Client: Which surface of the target does the binder cover?

Consultant: A helical face of an ABM domain-containing protein from Actinomycetota, together with a neighbouring strand and loops. Every structure and effect on binding here comes from computation, not experiment.

Client: The target sequence is MSESTAFRVMLRMQIKPGMEQDFERVWLEVGDSVTSHPANLGQWLSRSDEEGVYYIVSDWVSEPLFREFETSDRHLQHRQQLHPYRSGGSMTTMHVVAHLRGDGADVTHREWEAAR

The starting antibody Fv is VH: EVQLQESGPSLVKPSQTLSLTCSVTGDAVTNGEWSWIRKFPGNKLEYMGYIDELGYASYHPSLKSRISITRDTSKNQHYLQLSSVTTEDTATYYCANLDKDYWGEGTLVTVSA VL: DIVLTQSPATLSVTPGDSVSLSCRASQSVKQFLHWYQQKSHESPRLLIKYASTLESGIPSRFSGSGSGTDFTLSINSVETEDFGMYFCQQDLVFPATFGGGTKLEIK

Predicted complex (target, then binder):
């Protein structure tokens, strides 16, 4: 394998009004169906400045391996679990060409947890 | 005003493929998700599956081996194909967008020899 | 699949009566329970979404309640145009499923 950069998938999701906290909780609960895939490098859930909009960034070792996941039963089940909470979405894909690690990378990220 | 209209054959022979078209006016098939529901004799409703705004389809498990839901964004249509039909597939077929409460008028499809 | 059991199967009433229709889910569907009306030769029409939210344009004599597994559609003072089939539907757990329906008919 050449020393290639990640294949990045960015999903824009419109969440149904009033379901934002439930969506965040479910996303965390079911996220291992994605992150347990050996080709998944991790993913992020971010709230947008646009009301009710979230972005999911999911990084993959390669496009072919993402496309295998995309057509899999695991992806189907994952989509079905999130489906009740969203009203729209779009997908953008990209090839990461460079990454520069910042000096702030040692900062502990706040845990993504539901305050149950 | 949004309108959905089903079109296709009203009579299909057993073992053939049932093909239906849903034509959408007043909204885009890329806005939200678009479903097929059928109503059997005796008023039993079955949710068959959908295609979402990203083009991903999901199917009722009992139909997964013989159903396909696709779309053509340039024609603003979505499609149902159900292969290897039997008389038990006789039903009124609706296309719908349940989140927006859009329904077609329904089309009766009879499967008989 | 989540099974939705509607009762009664048929409800015979006189216009002006108030009625309640039951929908029971085989497992929790949280608030993801919706009510549809279907009259003869018509497509279904959404009445109540998310257990209790009245759809725009639906008369206020319709109301919904419940969460989890037990849901009720209530019609206060039934009118002649209300006769027909009523279905509950859940969309929390794929595949979405419908109940068997309650027929509301004139006594």
């Amino acid at each position: 394998m050449s020393e290639s950069t990640a294949f990045r998938v960015m999903l824009r999701m419109q969440i149904k009004p009033g379901m934002e906290q439930d969506f965040e909780r479910v996303w965390l609960e079911v996220g291992d169906s994605v992150t347990s895939h050996p080709a998944n490098l991790g993913q992020w859930l971010s709230r947008s400045d646009e009301e009710g909009v979230y972005y999911i960034v999911s990084d993959w070792v390669s496009e072919p391996l993402f496309r295998e996941f995309e057509t899999s039963d695991r992806h189907l089940q994952h989509r079905q679990q999130l489906h009740p909470y969203r009203s729209g979405g779009s997908m953008t894909t990209m090839h990461v060409v460079a990454h520069l690690r910042g000096d702030g990378a040692d900062v502990t990220h706040r845990e993504w947890e539901a305050a149950r | 005003e949004v309108q959905l209209q089903e079109s296709g054959p009203s009579l299909v022979k057993p073992s053939q493929t049932l093909s239906l078209t849903c034509s959408v006016t007043g909204d885009a098939v890329t806005n939200g998700e678009w479903s097929w529901i059928r109503k059997f004799p005796g008023n039993k409703l079955e949710y068959m599956g959908y295609i979402d705004e990203l083009g991903y389809a999901s199917y009722h498990p009992s139909l997964k081996s013989r159903i396909s839901i696709t779309r053509d964004t340039s024609k603003n249509q979505h499609y149902l194909q159900l292969s290897s039909v039997t008389t038990e597939d006789t039903a009124t077929y609706y296309c719908a967008n349940l989140d927006k409460d859009y329904w077609g008028e329904g089309t009766l499809v009879t499967v008989s020899a | 699949d989540i099974v939705l059991t509607q009762s009664p199967a048929t409800l015979s009433v006189t216009p002006g009566d108030s009625v309640s229709l039951s929908c029971r889910a085989s497992q929790s569907v949280k608030q993801f329970l919706h009510w549809y009306q279907q009259k003869s030769h018509e497509s279904p029409r959404l009445l109540i979404k998310y257990a209790s939210t009245l759809e725009s344009g639906i008369p206020s004599r319709f109301s919904g309640s419940g969460s989890g597994t037990d849901f009720t559609l209530s019609i206060n003072s039934v009118e002649t145009e209300d006769f027909g089939m009523y279905f509950c539907q859940q969309d929390l757990v794929f595949p979405a499923t419908f109940g068997g329906g309650t027929k509301l008919e004139i006594k």

Consultant: Numbering runs sequentially along each chain. Binder residues carry VH or VL; all others are the target's.

Client: The first step is VH Ala57 to Thr, in CDR-H2, where the backbone hydrogen-bonds to Arg79. Would you expect it to destabilise the complex?

Consultant: Yes, that is likely. The binder adopts a different pose, and the threonine has no lasting contact. The starting design remains the reference, our best so far.

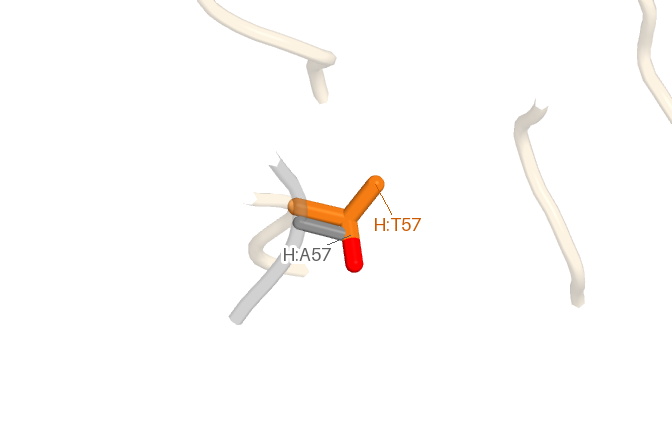
VH Ala57 to Thr, old side chain gray and new orange, with no target residue (otherwise blue) near enough to draw. Here and below, any dashes link polar atoms that lie close in one sampled model; the discussion ignores those that don't recur across predictions.

Client: How would binding shift with VH Gly32 to Tyr and VH Asp52 to Tyr? The CDR-H1 glycine grazes Ser87; the aspartate salt-bridges Arg86.

Consultant: It would likely weaken sharply. In a new pose, VH Tyr32 brushes Gly89 and VH Tyr52 rests against Arg79. Added bulk or the lost charge could be responsible.

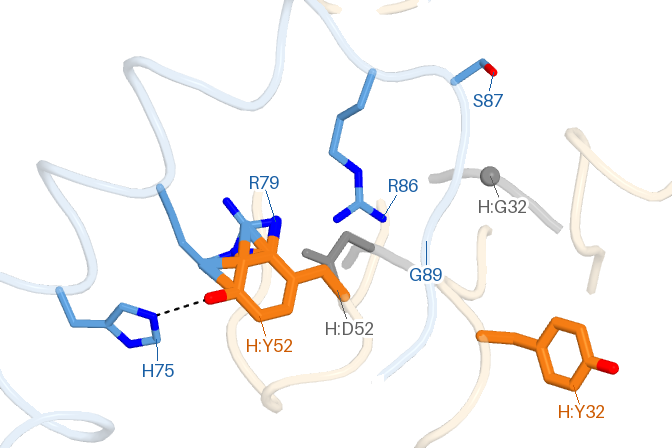
VH Gly32 to Tyr and VH Asp52 to Tyr, with Arg79, Arg86, Ser87 and Gly89.

Client: What is your verdict on VH Glu53 to Leu? The glutamate pairs with Arg86, lies against Gly88 and Gly89, and hydrogen-bonds to the latter's backbone.

Consultant: Neutral; predicted binding is about flat, so the reference stays. Leucine keeps only Gly88, but new contacts may compensate: VH Glu33 pairs with Arg86, VH Asp52 with Arg79, and VH Leu54 reaches Met91.

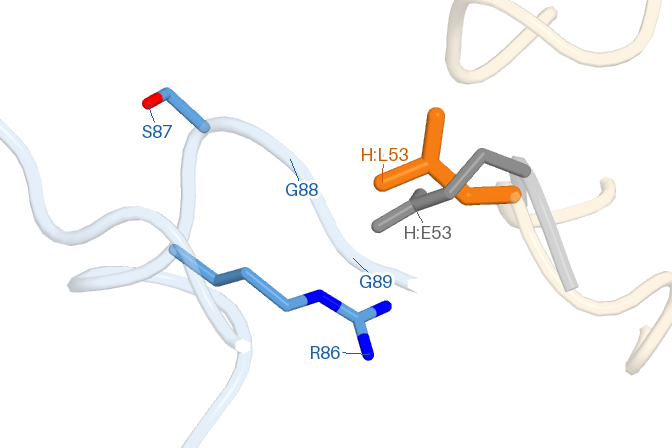
VH Glu53 to Leu, with Arg86, Gly88 and Gly89.

Client: Do VH Tyr50 to Thr and VH Asp52 to Glu improve affinity? The old residues contact His83 and Arg86, respectively.

Consultant: No, predicted affinity is poorer. The pose changes, and the glutamate engages Arg79, His83 and Arg86 while the threonine loses touch. Extra salt bridges may not make up for losing the ring against His83.

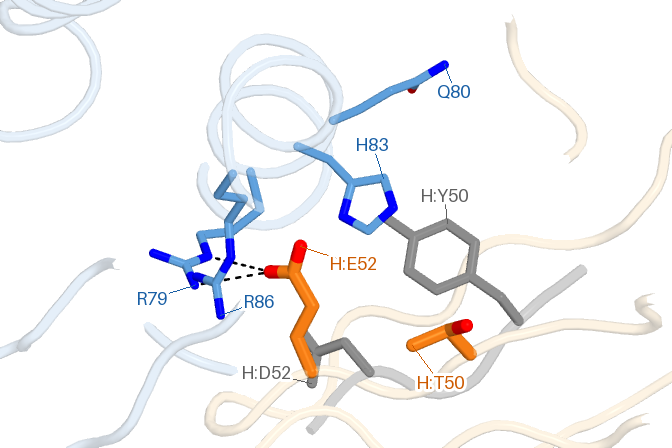
VH Tyr50 to Thr and VH Asp52 to Glu, with Arg79, His83 and Arg86.

Client: Would VH Tyr50 to Trp, at His83, with VL Asp91 to Val, at the edge of Pro84, destabilise the complex?

Consultant: Yes, probably. Both keep their neighbours, but the pose shifts, perhaps to fit the larger ring. VH Ala57 and VH Ser58 lose their hydrogen bonds to Arg79, and VH Asp52 trades Arg86 for Arg79.

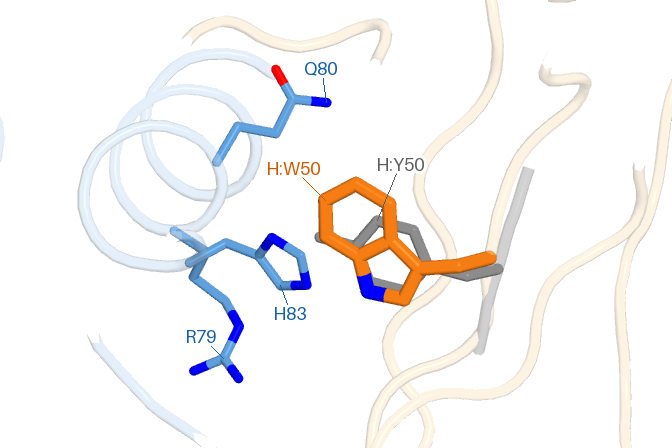
VH Tyr50 to Trp, with Arg79, Gln80 and His83.

Client: How would binding respond to VH Glu53 to Gln, at Arg86, plus VL Tyr50 to Asp? That tyrosine hydrogen-bonds to Lys16 and leans on Met19.

Consultant: It would likely weaken. Glutamine swaps the salt bridge for a hydrogen bond to Ser87's backbone, and aspartate hardly reaches Met19. Since leucine was tolerated at VH 53, I suspect the missing tyrosine.

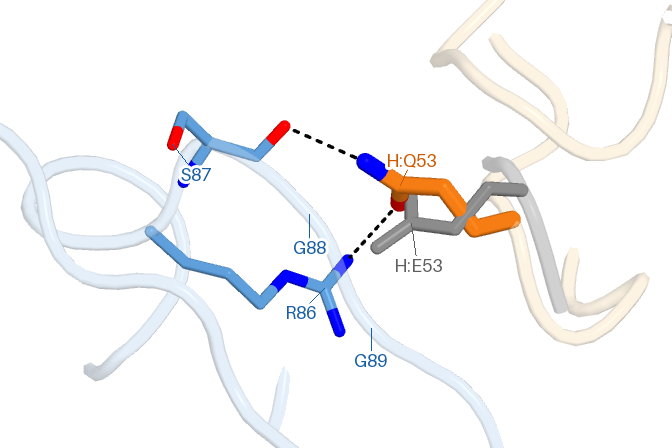
VH Glu53 to Gln, with Arg86, Ser87, Gly88 and Gly89.

Client: Your verdict on VH Thr30 to Ser and VH Leu54 to Ile? The threonine has no stable contact; the leucine covers Gly89 and Ser90.

Consultant: Favourable; predicted binding rises, and this becomes the reference. Serine stays off the target, while isoleucine adds Met91. Its branched shape may suit this strand, though the changes are not tested separately.

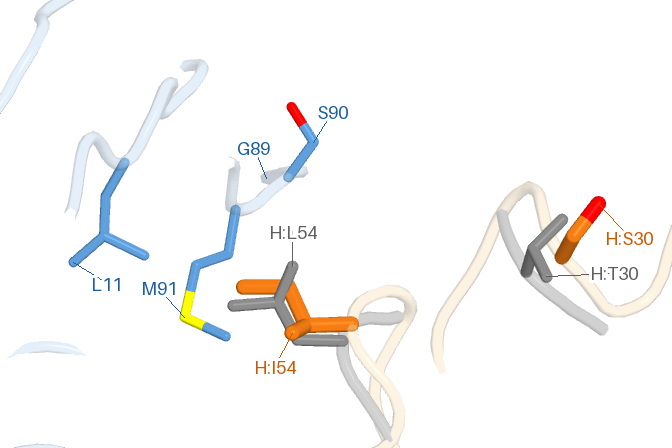
VH Thr30 to Ser and VH Leu54 to Ile, with Gly89, Ser90 and Met91.

Client: Does VH Ala57 to Thr, at Arg79, give better affinity alongside VL Gln31 to Lys? The glutamine skims Met19 and Asp22.

Consultant: Yes, predicted affinity improves, and both carry forward. This time threonine retains the backbone bond to Arg79, although VH Ser58 loses its own and lysine finds no steady partner. The contacts don't explain the gain, but the contrast with the first step suggests that context matters.

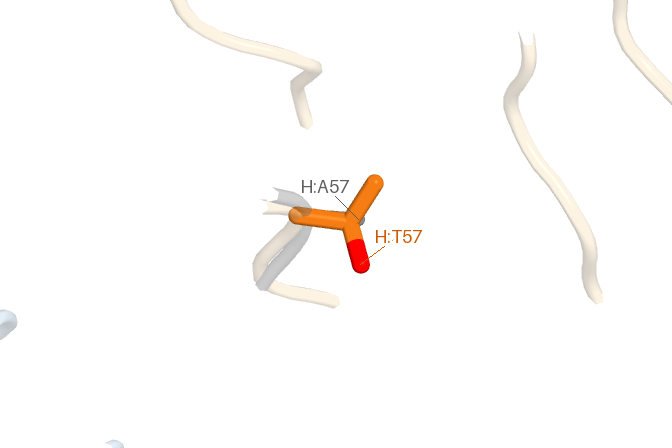
VH Ala57 to Thr, with no target residue within drawing range.

Client: Would VH Tyr56 to Phe with VH Thr57 to Ser destabilise the complex? The tyrosine hydrogen-bonds to Glu70 and nestles against it, His75 and Arg79; the threonine's backbone holds Arg79.

Consultant: Yes, the predicted loss is large. The pose slides, phenylalanine moves toward Thr71 and Leu76, and both hydrogen bonds disappear. The tyrosine hydroxyl may hold the loop in register.

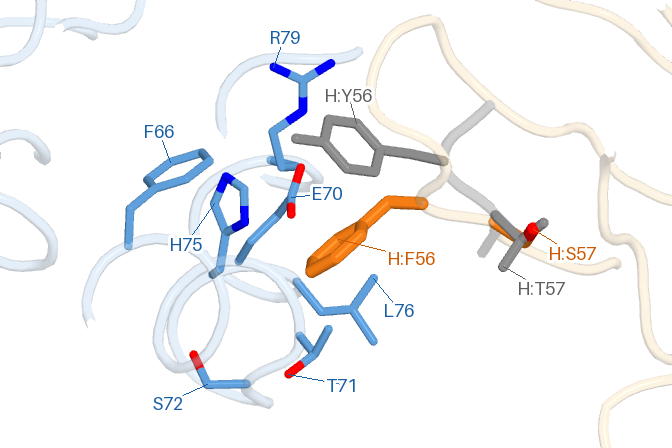
VH Tyr56 to Phe and VH Thr57 to Ser, with Glu70, Thr71, His75, Leu76 and Arg79.

Client: How would binding shift with VH Gly32 to His? In the reference, that glycine has no persistent contact.

Consultant: It would probably strengthen, making this the reference. Histidine has no persistent contact either, but VH Asp99 in CDR-H3 regains its starting salt bridge to Lys16. The effect may be indirect, through loop shape.

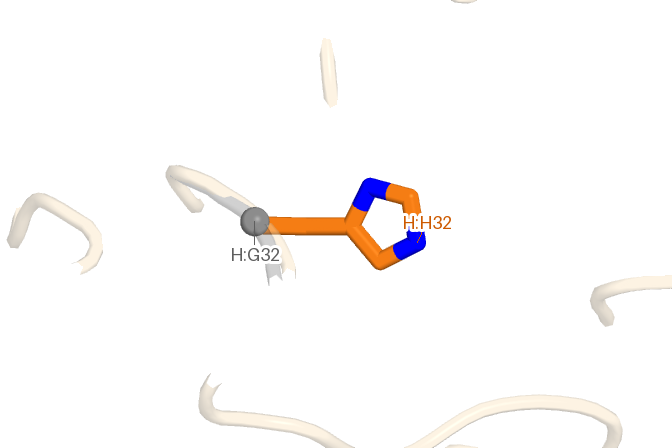
VH Gly32 to His, with no target residue close enough to show.

Client: What about VL Phe32 to Tyr, in CDR-L1? The ring sits against Met19, Pro84 and Tyr85.

Consultant: Very unfavourable; predicted binding plunges. In a different pose, tyrosine contacts Lys16 and Met19 and hydrogen-bonds to Pro17's backbone, leaving Pro84 and Tyr85. The original hydrophobic patch apparently accommodates a hydroxyl poorly.

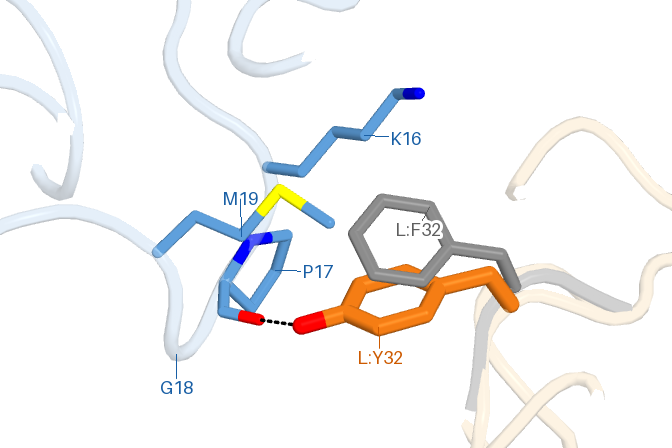
VL Phe32 to Tyr, the old binder overlaid on the new pose, with Lys16, Pro17 and Met19.

Client: Does VH Tyr56 to Glu, at Glu70, His75 and Arg79, improve affinity when paired with VL Asp91 to Phe, beside Pro84?

Consultant: No, predicted affinity is far poorer. Phenylalanine settles on Pro84 and glutamate pairs with Arg79, but it also lies near Glu70, where repulsion is likely. VL Tyr50 loses its bond to Lys16 too.

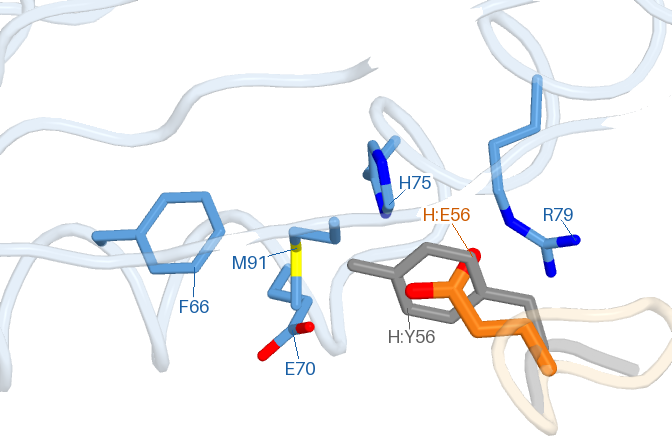
VH Tyr56 to Glu, with Glu70, His75 and Arg79.

Client: Would VH Glu53 to Thr with VL Phe32 to Met destabilise the complex? The glutamate contacts Arg86 and Gly88; the ring covers Met19, Pro84 and Tyr85.

Consultant: Yes, it is likely destabilised. Threonine hydrogen-bonds to Gly89's backbone, and methionine keeps the ring's partners, but VL Tyr50 releases Lys16 and VL Leu92 leaves Pro84. A flexible side chain may support this region less well.

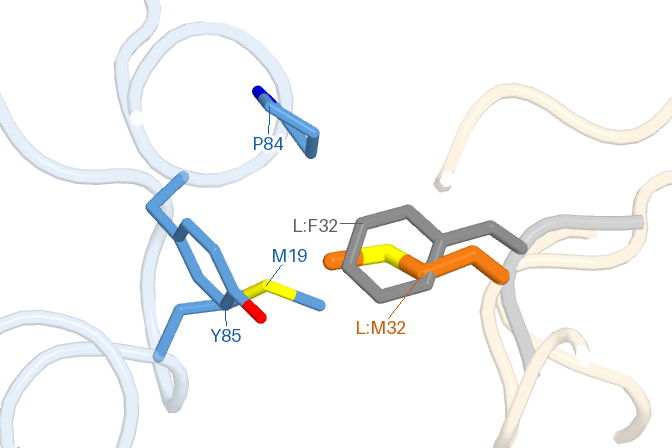
VL Phe32 to Met, with Met19, Pro84 and Tyr85.

Client: How would binding shift with VH Tyr56 to Arg alone, replacing the ring among Glu70, His75 and Arg79?

Consultant: It would likely weaken. Arginine lies against Arg79 without pairing with Glu70, and VH Asp52 loses Arg86. Positive charge near both target arginines probably adds to the cost of losing the ring.

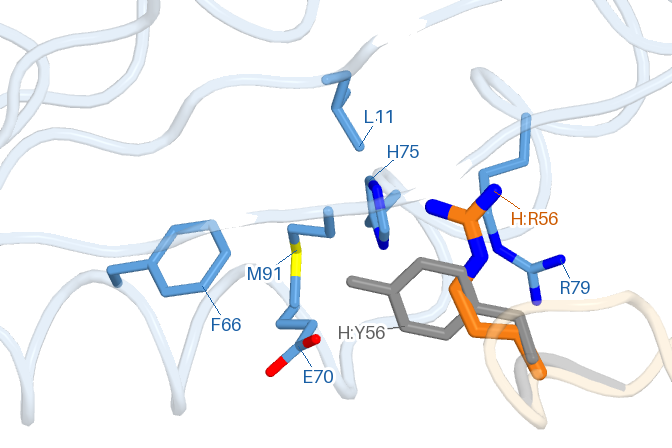
VH Tyr56 to Arg, with Glu70, His75 and Arg79.

Client: Your verdict on VH Asp52 to Val and VL Leu92 to Lys? They currently pair with Arg86 and rest on Pro84, respectively.

Consultant: Strongly unfavourable; predicted binding falls steeply. Valine touches Arg86 but cannot balance its charge, lysine only skims Pro84 and Tyr85, and VH Ile54 loses Gly89. Either change could be costly.

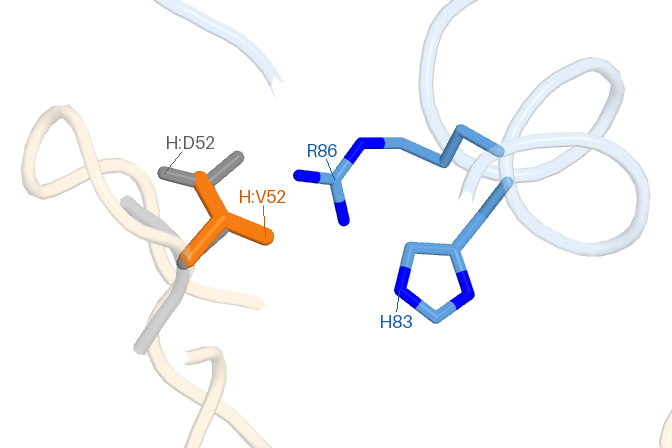
VH Asp52 to Val, with His83 and Arg86.

Client: Do VH Tyr50 to Asp and VH Tyr56 to Asn improve affinity? Those rings meet His83 and the site around Glu70, respectively.

Consultant: No, predicted affinity is poorer. Aspartate just brushes Arg79, asparagine retains only Arg79, and VH Asp52 switches there from Arg86. Short polar side chains probably cannot cover the same surface.

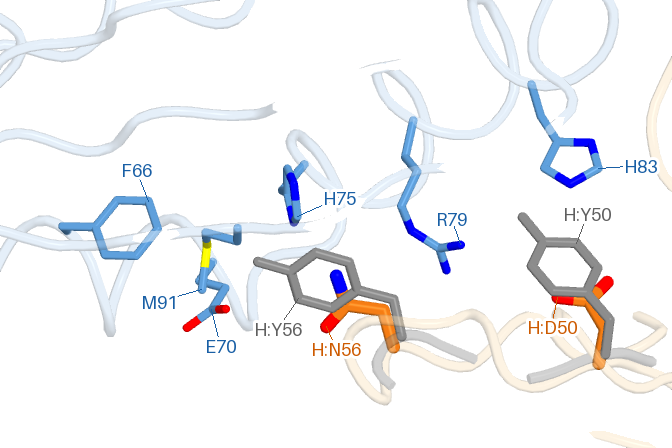
VH Tyr50 to Asp and VH Tyr56 to Asn, with Glu70, His75, Arg79 and His83.

Client: Which design is best overall?

Consultant: The reference from step ten, confidently modelled and predicted to bind far better than the start. It carries VH Ser30, VH His32, VH Ile54, VH Thr57 and VL Lys31: VH: EVQLQESGPSLVKPSQTLSLTCSVTGDAVSNHEWSWIRKFPGNKLEYMGYIDEIGYTSYHPSLKSRISITRDTSKNQHYLQLSSVTTEDTATYYCANLDKDYWGEGTLVTVSA VL: DIVLTQSPATLSVTPGDSVSLSCRASQSVKKFLHWYQQKSHESPRLLIKYASTLESGIPSRFSGSGSGTDFTLSINSVETEDFGMYFCQQDLVFPATFGGGTKLEIK

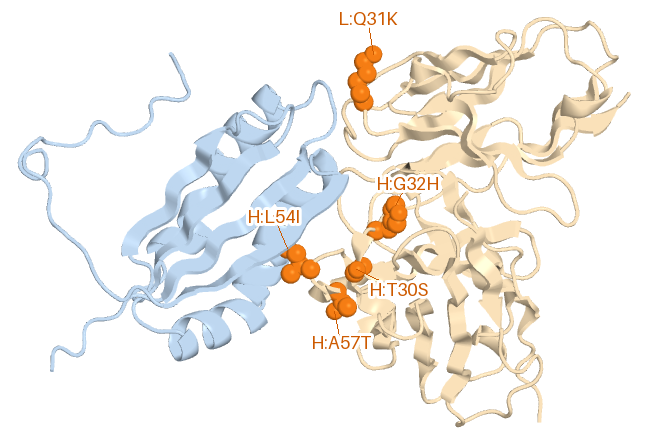
The final complex, target pale blue and binder pale orange, with changed side chains as orange spheres.

Client: So what does this target want?

Consultant: The predictions favour keeping the aromatic anchors: VH Tyr56 with its hydroxyl on Glu70, VH Tyr50 on His83, VL Phe32 on Met19, Pro84 and Tyr85, and VL Tyr50 at Lys16 and Met19. They favour acids facing Arg86, especially VH Asp52, although VH 53 tolerates leucine. Hydrophobic VH Ile54 along the strand and VL Leu92 on Pro84 complete the picture, with the VH 57 backbone holding Arg79.

They argue against either charge at VH 56, a hydroxyl on the VL 32 ring, and trading the anchors for smaller residues, even when new salt bridges appear. Several of these preferences rest on paired changes, so they remain inferences.